The surface this nanobody covers on programmed cell death protein 5 is formed by two helical stretches and an adjoining loop, where hydrophobic side chains lie among charged and polar ones. All structures and binding effects here are predictions rather than measurements, and they may be mistaken.

Target sequence: MADEELEALRRQRLAELQAKHGDPGDAAQQEAKHREAEMRNSILAQVLDQSARARLSNLALVKPEKTKAVENYLIQMARYGQLSEKVSEQGLIEILKKVSQQTEKTTTVKFNRRKVMDSDEDDDY

Starting nanobody: EVQLVESGGGLVQAGESLRLSCAASGSSLIIFRMGWYRQPPGKQREGVAAIDVFGDTTYAESVKGRFAISKANAKNTVYLQMNSLRPEDTAVYYCKVIQYGGTYWGQGTQVTVSS

Predicted complex (target, then binder):
């Protein structure tokens, strides 16, 4: 039945991962990356409308690195509460223009990153 | 609309510990970030600690090593373990949640640390 086949498939996957890495720590690290990727996809599905998701999927076939940069930008906007509406296809086009300009300028970042909460007026921390 | 319920505040002596909790309910949307801010008497509200959907944490410099933030995803609950409390940690502590559609705040819970 499906339960026995599912268990066998899981066993095969675990053995394949162990064979590729040969270390239980490497297998655990690979599983954590897979879970992170699943969460990233869930966030993108929630913040993009259907036409924007379709356009991004098509772009991934042609320009995968630019697609990754756009995905990272969207996820950062979500993490800091900067998305109040789903991103439309038109909104995605504007983001693509911004990402392309930053890539051409050798991606000089003008923003300081904050890893420690240190501002009394900053709503994000 | 999400609702936040804070608990765990109170009066303690310096050097003691408290554990705050903040439970989010009323929404099935992904919570992107949960965290704690505090407002000491007569001072501006300041950030304390936050944890995001990926499990990444941030802390104010004044609480590093003493406070630990964690979450229980199944309960949509964030916890703040506050150890080695000092009188300057006295404040109203607010839960903050970021999800699609906005940022939400709890009503606050008082923490008082006597010397």
């Amino acid at each position: 039945m499906a339960d026995e086949e599912l268990e066998a498939l899981r066993r095969q996957r675990l053995a394949e991962l162990q064979a590729k890495h040969g270390d239980p720590g490497d297998a655990a690290q690979q599983e954590a990356k897979h879970r992170e990727a699943e969460m990233r996809n869930s966030i993108l599905a929630q913040v993009l409308d259907q036409s924007a998701r379709a356009r991004l999927s098509n772009l991934a076939l042609v320009k995968p690195e630019k697609t990754k940069a756009v995905e990272n930008y969207l996820i950062q906007m979500a993490r800091y509460g900067q998305l109040s509406e789903k991103v439309s296809e038109q909104g995605l086009i504007e983001i693509l223009k911004k990402v392309s300009q930053q890539t051409e300028k050798t991606t000089t970042v003008k923003f300081n990153r904050r890893k420690v909460m240190d501002s009394d007026e900053d709503d994000d921390y | 609309e999400v609702q936040l319920v804070e608990s765990g505040g109170g009066l303690v002596q310096a050097g003691e510990s408290l554990r705050l909790s903040c439970a989010a309910s009323g929404s099935s949307l992904i919570i992107f970030r949960m965290g704690w801010y505090r407002q000491p008497p007569g001072k501006q509200r300041e950030g304390v600690a936050a944890i995001d959907v990926f499990g990444d944490t941030t802390y104010a410099e004044s609480v590093k090593g003493r406070f630990a933030i964690s979450k229980a995803n199944a309960k949509n609950t964030v916890y703040l373990q506050m150890n080695s409390l000092r009188p300057e940690d006295t404040a109203v502590y607010y839960c903050k949640v970021i999800q699609y559609g906005g940022t939400y705040w709890g009503q606050g819970t008082q923490v008082t640390v006597s010397s």

Numbering runs sequentially along each chain, without an antibody scheme. At the start, the binder's CDR1 loop lies against target residues including Ile43 and Gln46, CDR2 spans target Met39 and Arg79, and CDR3 reaches target Tyr80, Glu85 and Lys86. Each design adds one mutation to the incumbent, the best design so far.

What happens when binder Asp52, in CDR2, changes to Glu?

Result: The design is predicted to bind more weakly. Asp52 forms a salt bridge with target Arg79, whereas the Glu variant has no reliable placement on the target. Since the charge is unchanged, the bridge may depend on the shorter side chain.

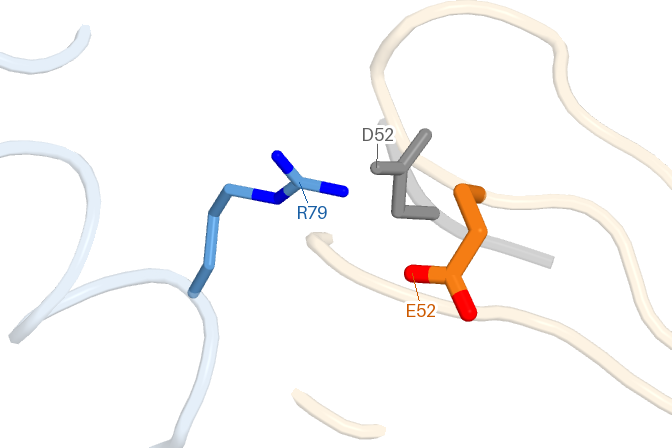
Asp52 to Glu beside target Arg79, with the old side chain in gray, the new one in orange and the target in blue. Each close-up shows one of several predicted models, with close polar atoms joined by dashes; only those that persist from model to model count as bonds in the text.

What does Thr58 to Glu do in the binder's CDR2?

Result: Predicted binding is about the same. Thr58 has no consistent partner, while Glu makes a hydrogen bond to target Tyr80 and the binder shifts. A new hydrogen bond need not bring a net gain, and Thr58 stays.

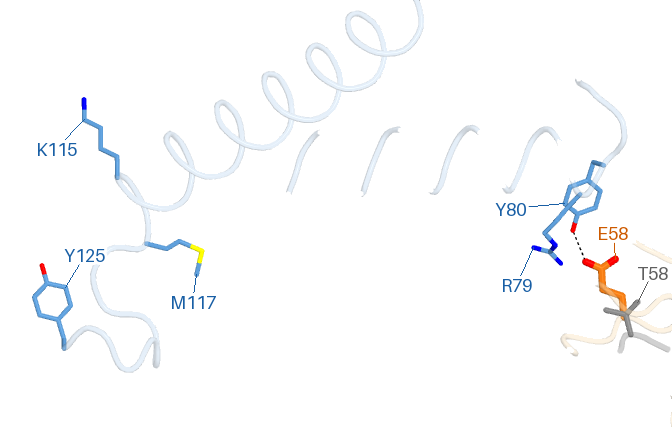
Thr58 to Glu, with target Arg79, Tyr80, Lys115, Met117 and Tyr125.

How does the binder fare with Lys96 to Ala in CDR3?

Result: It is predicted to bind more weakly. Lys96 only grazes target Asp124, yet with Ala the binder's position becomes uncertain. So faint a contact does not explain the loss.

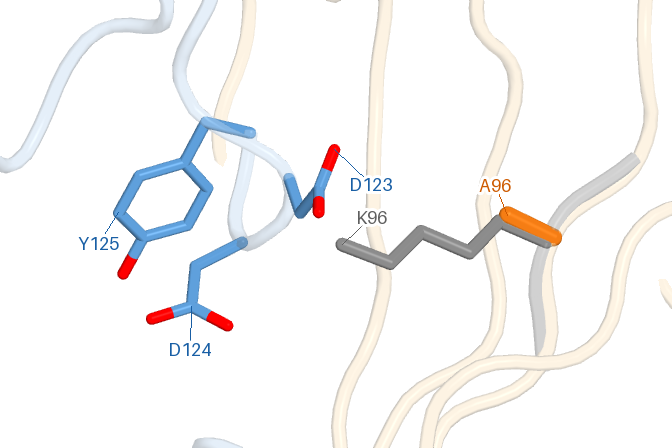
Lys96 to Ala, overlaid on the earlier pose, with target Asp123, Asp124 and Tyr125.

What about Arg33 to Glu, in the binder's CDR1?

Result: This variant is predicted to bind more weakly. Arg33 rests against target Tyr80, close to the like charge of target Arg79. Reversing the charge might seem attractive, but no dependable complex emerges. Arginine's contact with the aromatic ring may outweigh the repulsion.

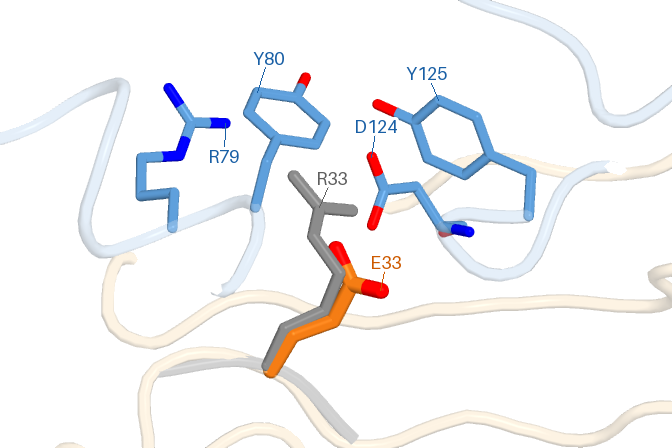
Arg33 to Glu, overlaid on the earlier pose, with target Arg79, Tyr80, Asp124 and Tyr125.

What follows from Phe54 to Leu in the binder's CDR2?

Result: Weaker binding is predicted. Phe54 lies across both target helices, touching Glu36, Met39, Arg40, Ile43, Ile75 and Arg79. The Leu variant cannot be placed with confidence. Leucine is also hydrophobic, but probably cannot cover this patch as a broad, flat ring does.

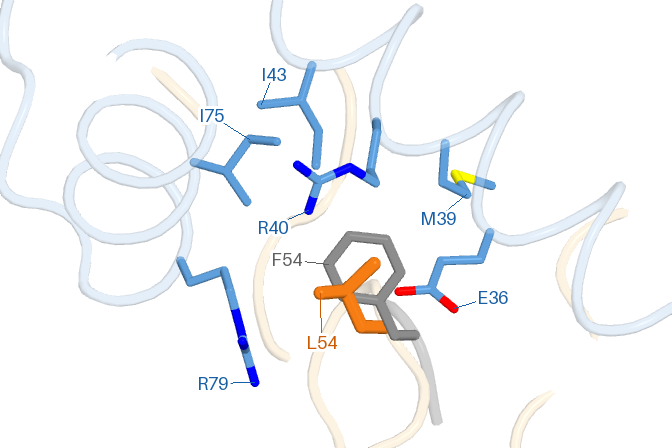
Phe54 to Leu among target Glu36, Met39, Arg40, Ile43, Ile75 and Arg79.

How does binder Arg33 to Gln compare with the incumbent?

Result: It is predicted to bind more weakly. Neutral Gln removes the positive charge near target Arg79 but, like Glu, leaves the binding arrangement unresolved. Together they suggest that arginine supplies something useful, perhaps its long reach to target Tyr80.

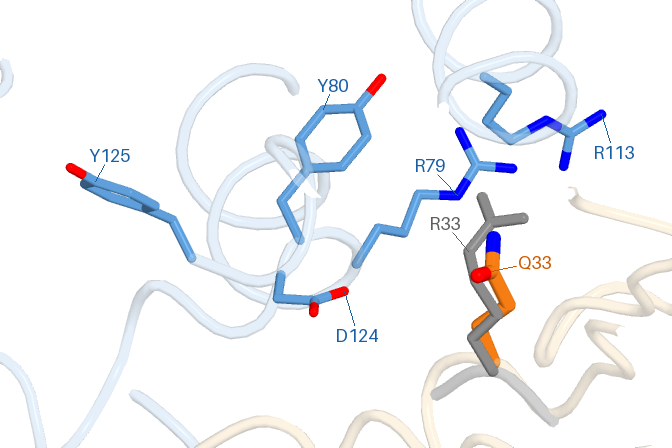
Arg33 to Gln, with target Arg79, Tyr80, Arg113, Asp124 and Tyr125.

What is the effect of Leu29 to Ile in the binder's CDR1?

Result: The nanobody is predicted to bind more weakly. Leu29 leans on target Gln46, and the Ile version finds no convincing fit. Isoleucine is the same size but branches nearer the backbone, which may disturb this contact or the loop's shape.

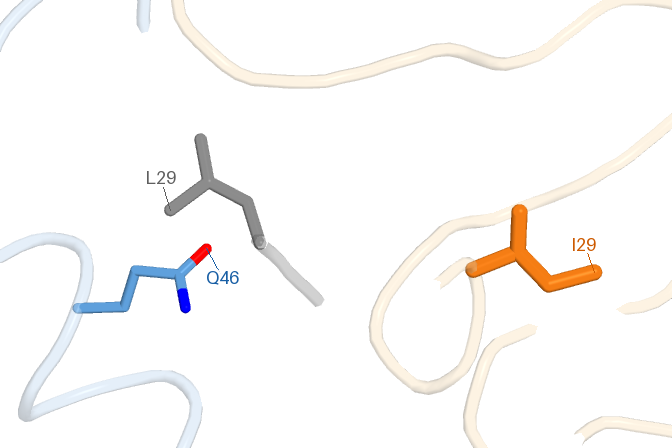
Leu29 to Ile, overlaid on the earlier pose, beside target Gln46.

What happens with Val53 to Ala in the binder's CDR2?

Result: This design is predicted to bind more tightly and becomes the incumbent. Ala touches target Met39 just as Val does, but the binder shifts, and its Arg33 is no longer close to target Arg79. The smaller side chain may let the binder settle with less charge repulsion.

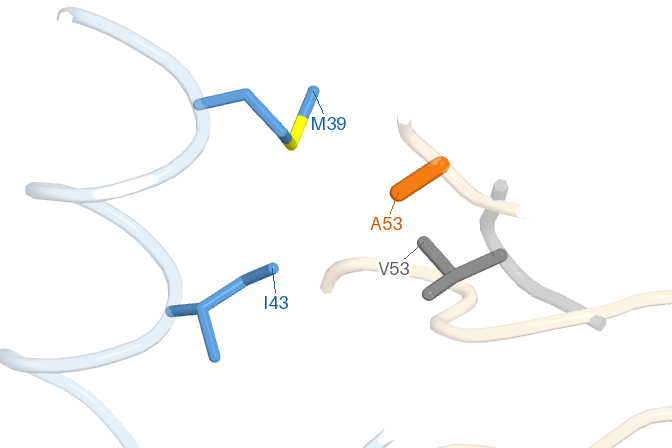
Val53 to Ala, with target Met39 and Ile43.

With Ala53 carried forward, what does binder Arg33 to Gly do?

Result: The variant is predicted to bind much more weakly. In the incumbent, Arg33 still meets target Tyr80. Glycine removes the side chain, and no trustworthy placement remains. Losing that contact could be responsible, as could a more flexible CDR1.

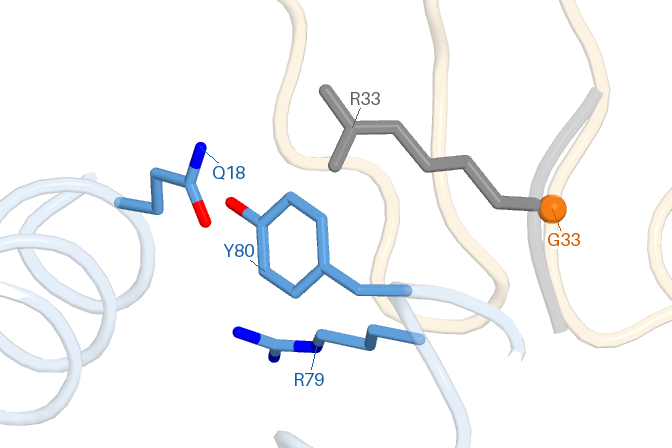
Arg33 to Gly, overlaid on the earlier pose, with target Gln18, Arg79 and Tyr80.

And binder Ala53 to Thr, in CDR2?

Result: Much weaker binding is predicted. Ala53 sits against target Met39, while the Thr variant has no well-defined position on the target. Threonine is branched like valine and adds a polar hydroxyl, so the three residues together suggest a preference for something small and nonpolar.

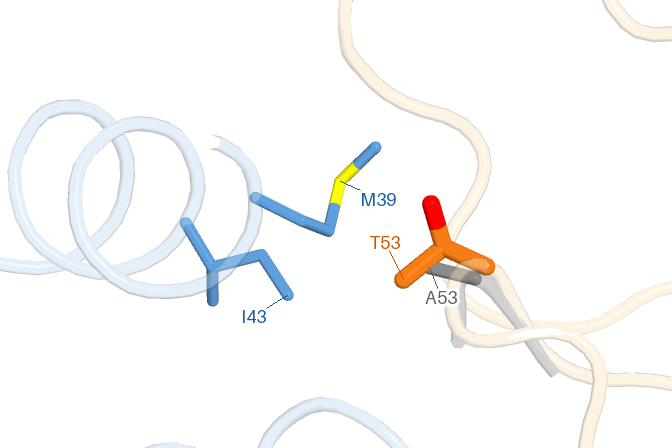
Ala53 to Thr, overlaid on the earlier pose, with target Met39 and Ile43.

What comes of Tyr100 to Leu in the binder's CDR3?

Result: The design is predicted to bind much more tightly and takes over as incumbent. Tyr100 lies against target Glu85 and Lys86 and hydrogen bonds to the Lys86 backbone. Leu gives up that bond, keeps both neighbours, and also reaches target Gln46 and Leu83. Next door, binder Gly101 gains a backbone-to-backbone hydrogen bond with target Leu83. The more compact side chain seems to let CDR3 fit closely along the target loop.

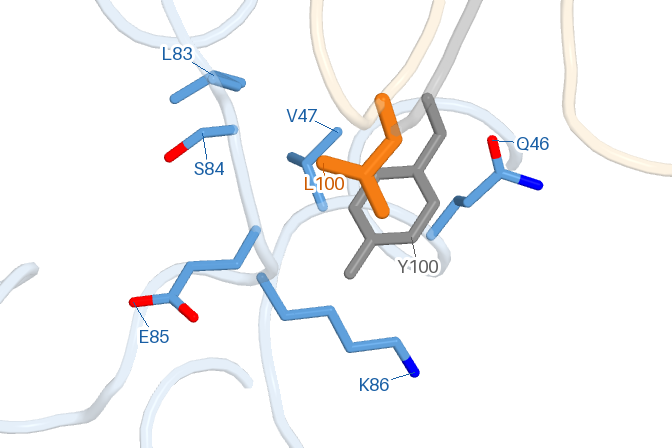
Tyr100 to Leu, with target Gln46, Val47, Leu83, Ser84, Glu85 and Lys86.

On a binder carrying Ala53 and Leu100, what does Ser28 to Thr change?

Result: Predicted binding is essentially unchanged. Either residue at this CDR1 position only brushes target Gln46, so the added methyl group probably has little to act on. Ser28 is retained.

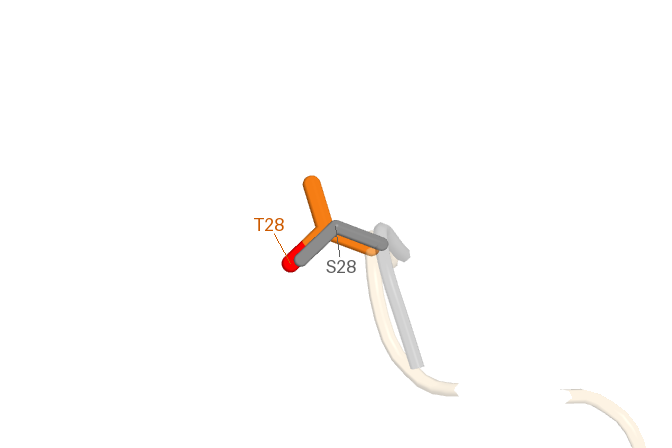
Ser28 to Thr, with no target residue near enough to be drawn.

How does Phe32 to Trp play out in the binder's CDR1?

Result: This variant is predicted to bind far more weakly. Phe32 nestles against the hydrophobic target residues Ile43, Val47 and Ala78. Trp keeps these and adds target Leu83, so the contacts alone do not explain the drop. The larger ring may fit the space poorly.

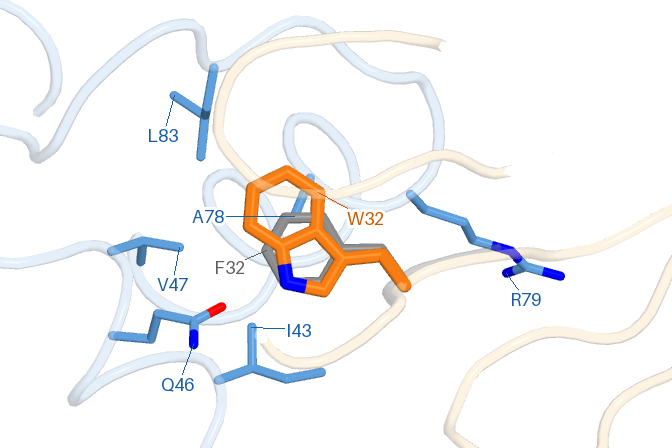
Phe32 to Trp, with target Ile43, Gln46, Val47, Ala78, Arg79 and Leu83.

What about Ile98 to Thr in the binder's CDR3?

Result: The design is predicted to bind about as tightly as the incumbent, which keeps Ile98. Ile contacts target Arg79 and Tyr80, while Thr meets target Gly81 instead. This position appears to tolerate a smaller, more polar side chain.

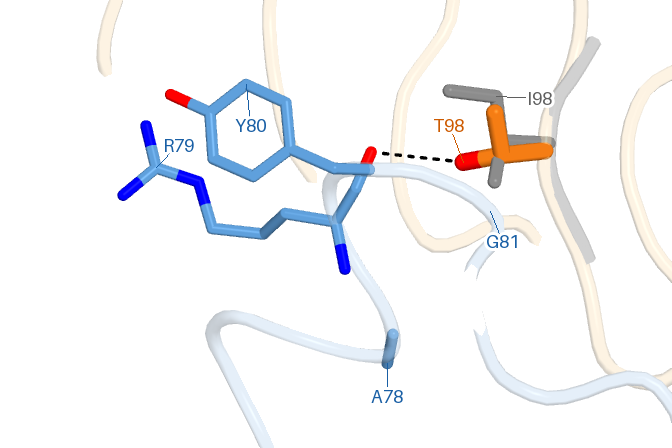
Ile98 to Thr, with target Ala78, Arg79, Tyr80 and Gly81.

What happens when binder Phe32 changes to Leu?

Result: Binding is predicted to be much weaker. Leu holds on to target Ile43 and Ala78 but loses Val47. Contacts gained elsewhere, binder Arg33 with target Tyr80 and binder Leu100 with target Val47, evidently do not compensate. With both larger and smaller replacements disfavored, phenylalanine seems to match this hydrophobic patch in size and shape.

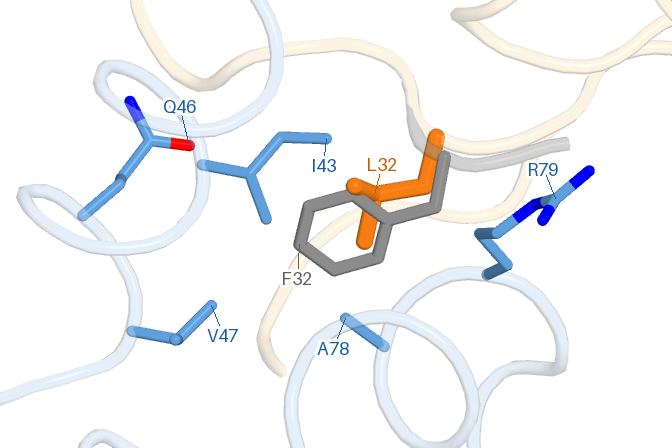
Phe32 to Leu, with target Ile43, Gln46, Val47, Ala78 and Arg79.

What does Leu100 to Gly do in the binder's CDR3?

Result: The nanobody is predicted to bind much more weakly. Leu's contacts with target Gln46, Leu83, Glu85 and Lys86 dwindle to a glancing touch on Gln46. The binder shifts: its Ile30 leaves target Ile43 and its Gly101 loses the bond to target Leu83, although its Arg33 and Ile98 pick up target Tyr80 and Gly81, respectively. Leucine probably anchors CDR3, so its advantage over tyrosine looks like more than reduced bulk.

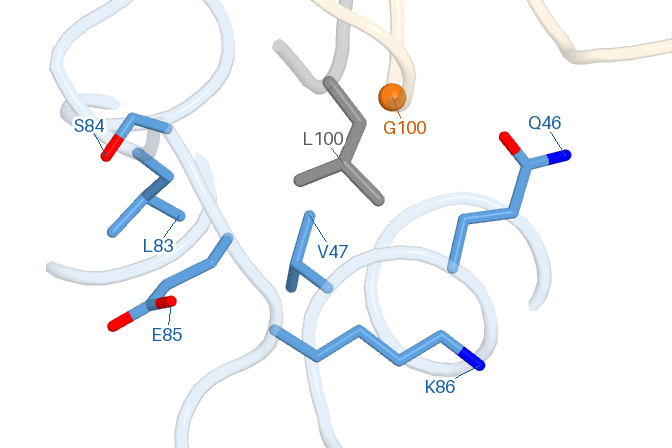
Leu100 to Gly, with target Gln46, Val47, Leu83, Ser84, Glu85 and Lys86.

The best design overall combines Val53 to Ala with Tyr100 to Leu. It is predicted to bind much more tightly than the starting nanobody, with moderate confidence in the modelled interface.

Final nanobody: EVQLVESGGGLVQAGESLRLSCAASGSSLIIFRMGWYRQPPGKQREGVAAIDAFGDTTYAESVKGRFAISKANAKNTVYLQMNSLRPEDTAVYYCKVIQLGGTYWGQGTQVTVSS

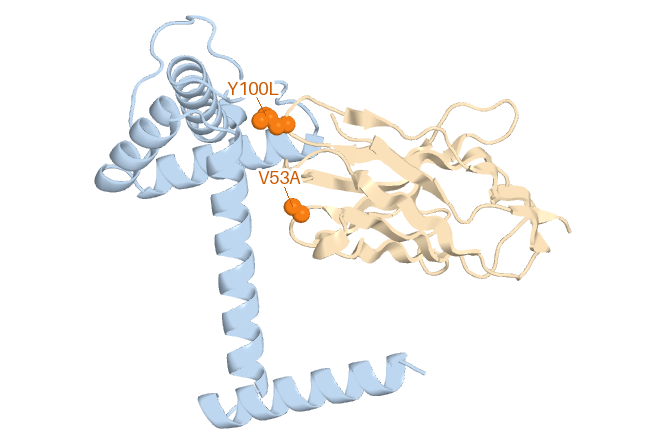
The final complex, with the target in pale blue, the binder in pale orange and the side chains of binder Ala53 and Leu100 as orange spheres.

Against the target's helices, the predictions favor phenylalanine at binder positions 32 and 54, both touching target Ile43, and a small nonpolar Ala53 against target Met39. Binder Leu29 and Ile30 cover target Gln46, with a hydrogen bond from the Ile30 backbone, and the short acidic side chain of binder Asp52 pairs with target Arg79. Along the target's loop, they favor a medium-sized hydrophobic Leu100 on the binder, with its neighbour Gly101 bonding to the backbone of target Leu83.

On the binder, the predictions argue against resizing Phe32, shrinking Phe54, lengthening Asp52, branching near the backbone at 29 or 53, and stripping the side chain from 100. They also favor keeping Arg33 and Lys96, although neither is a main contact in the final complex. Binder positions 28, 58 and 98 each tolerate the one substitution tried, while the core of the interface appears to reward a matching shape more than added contacts.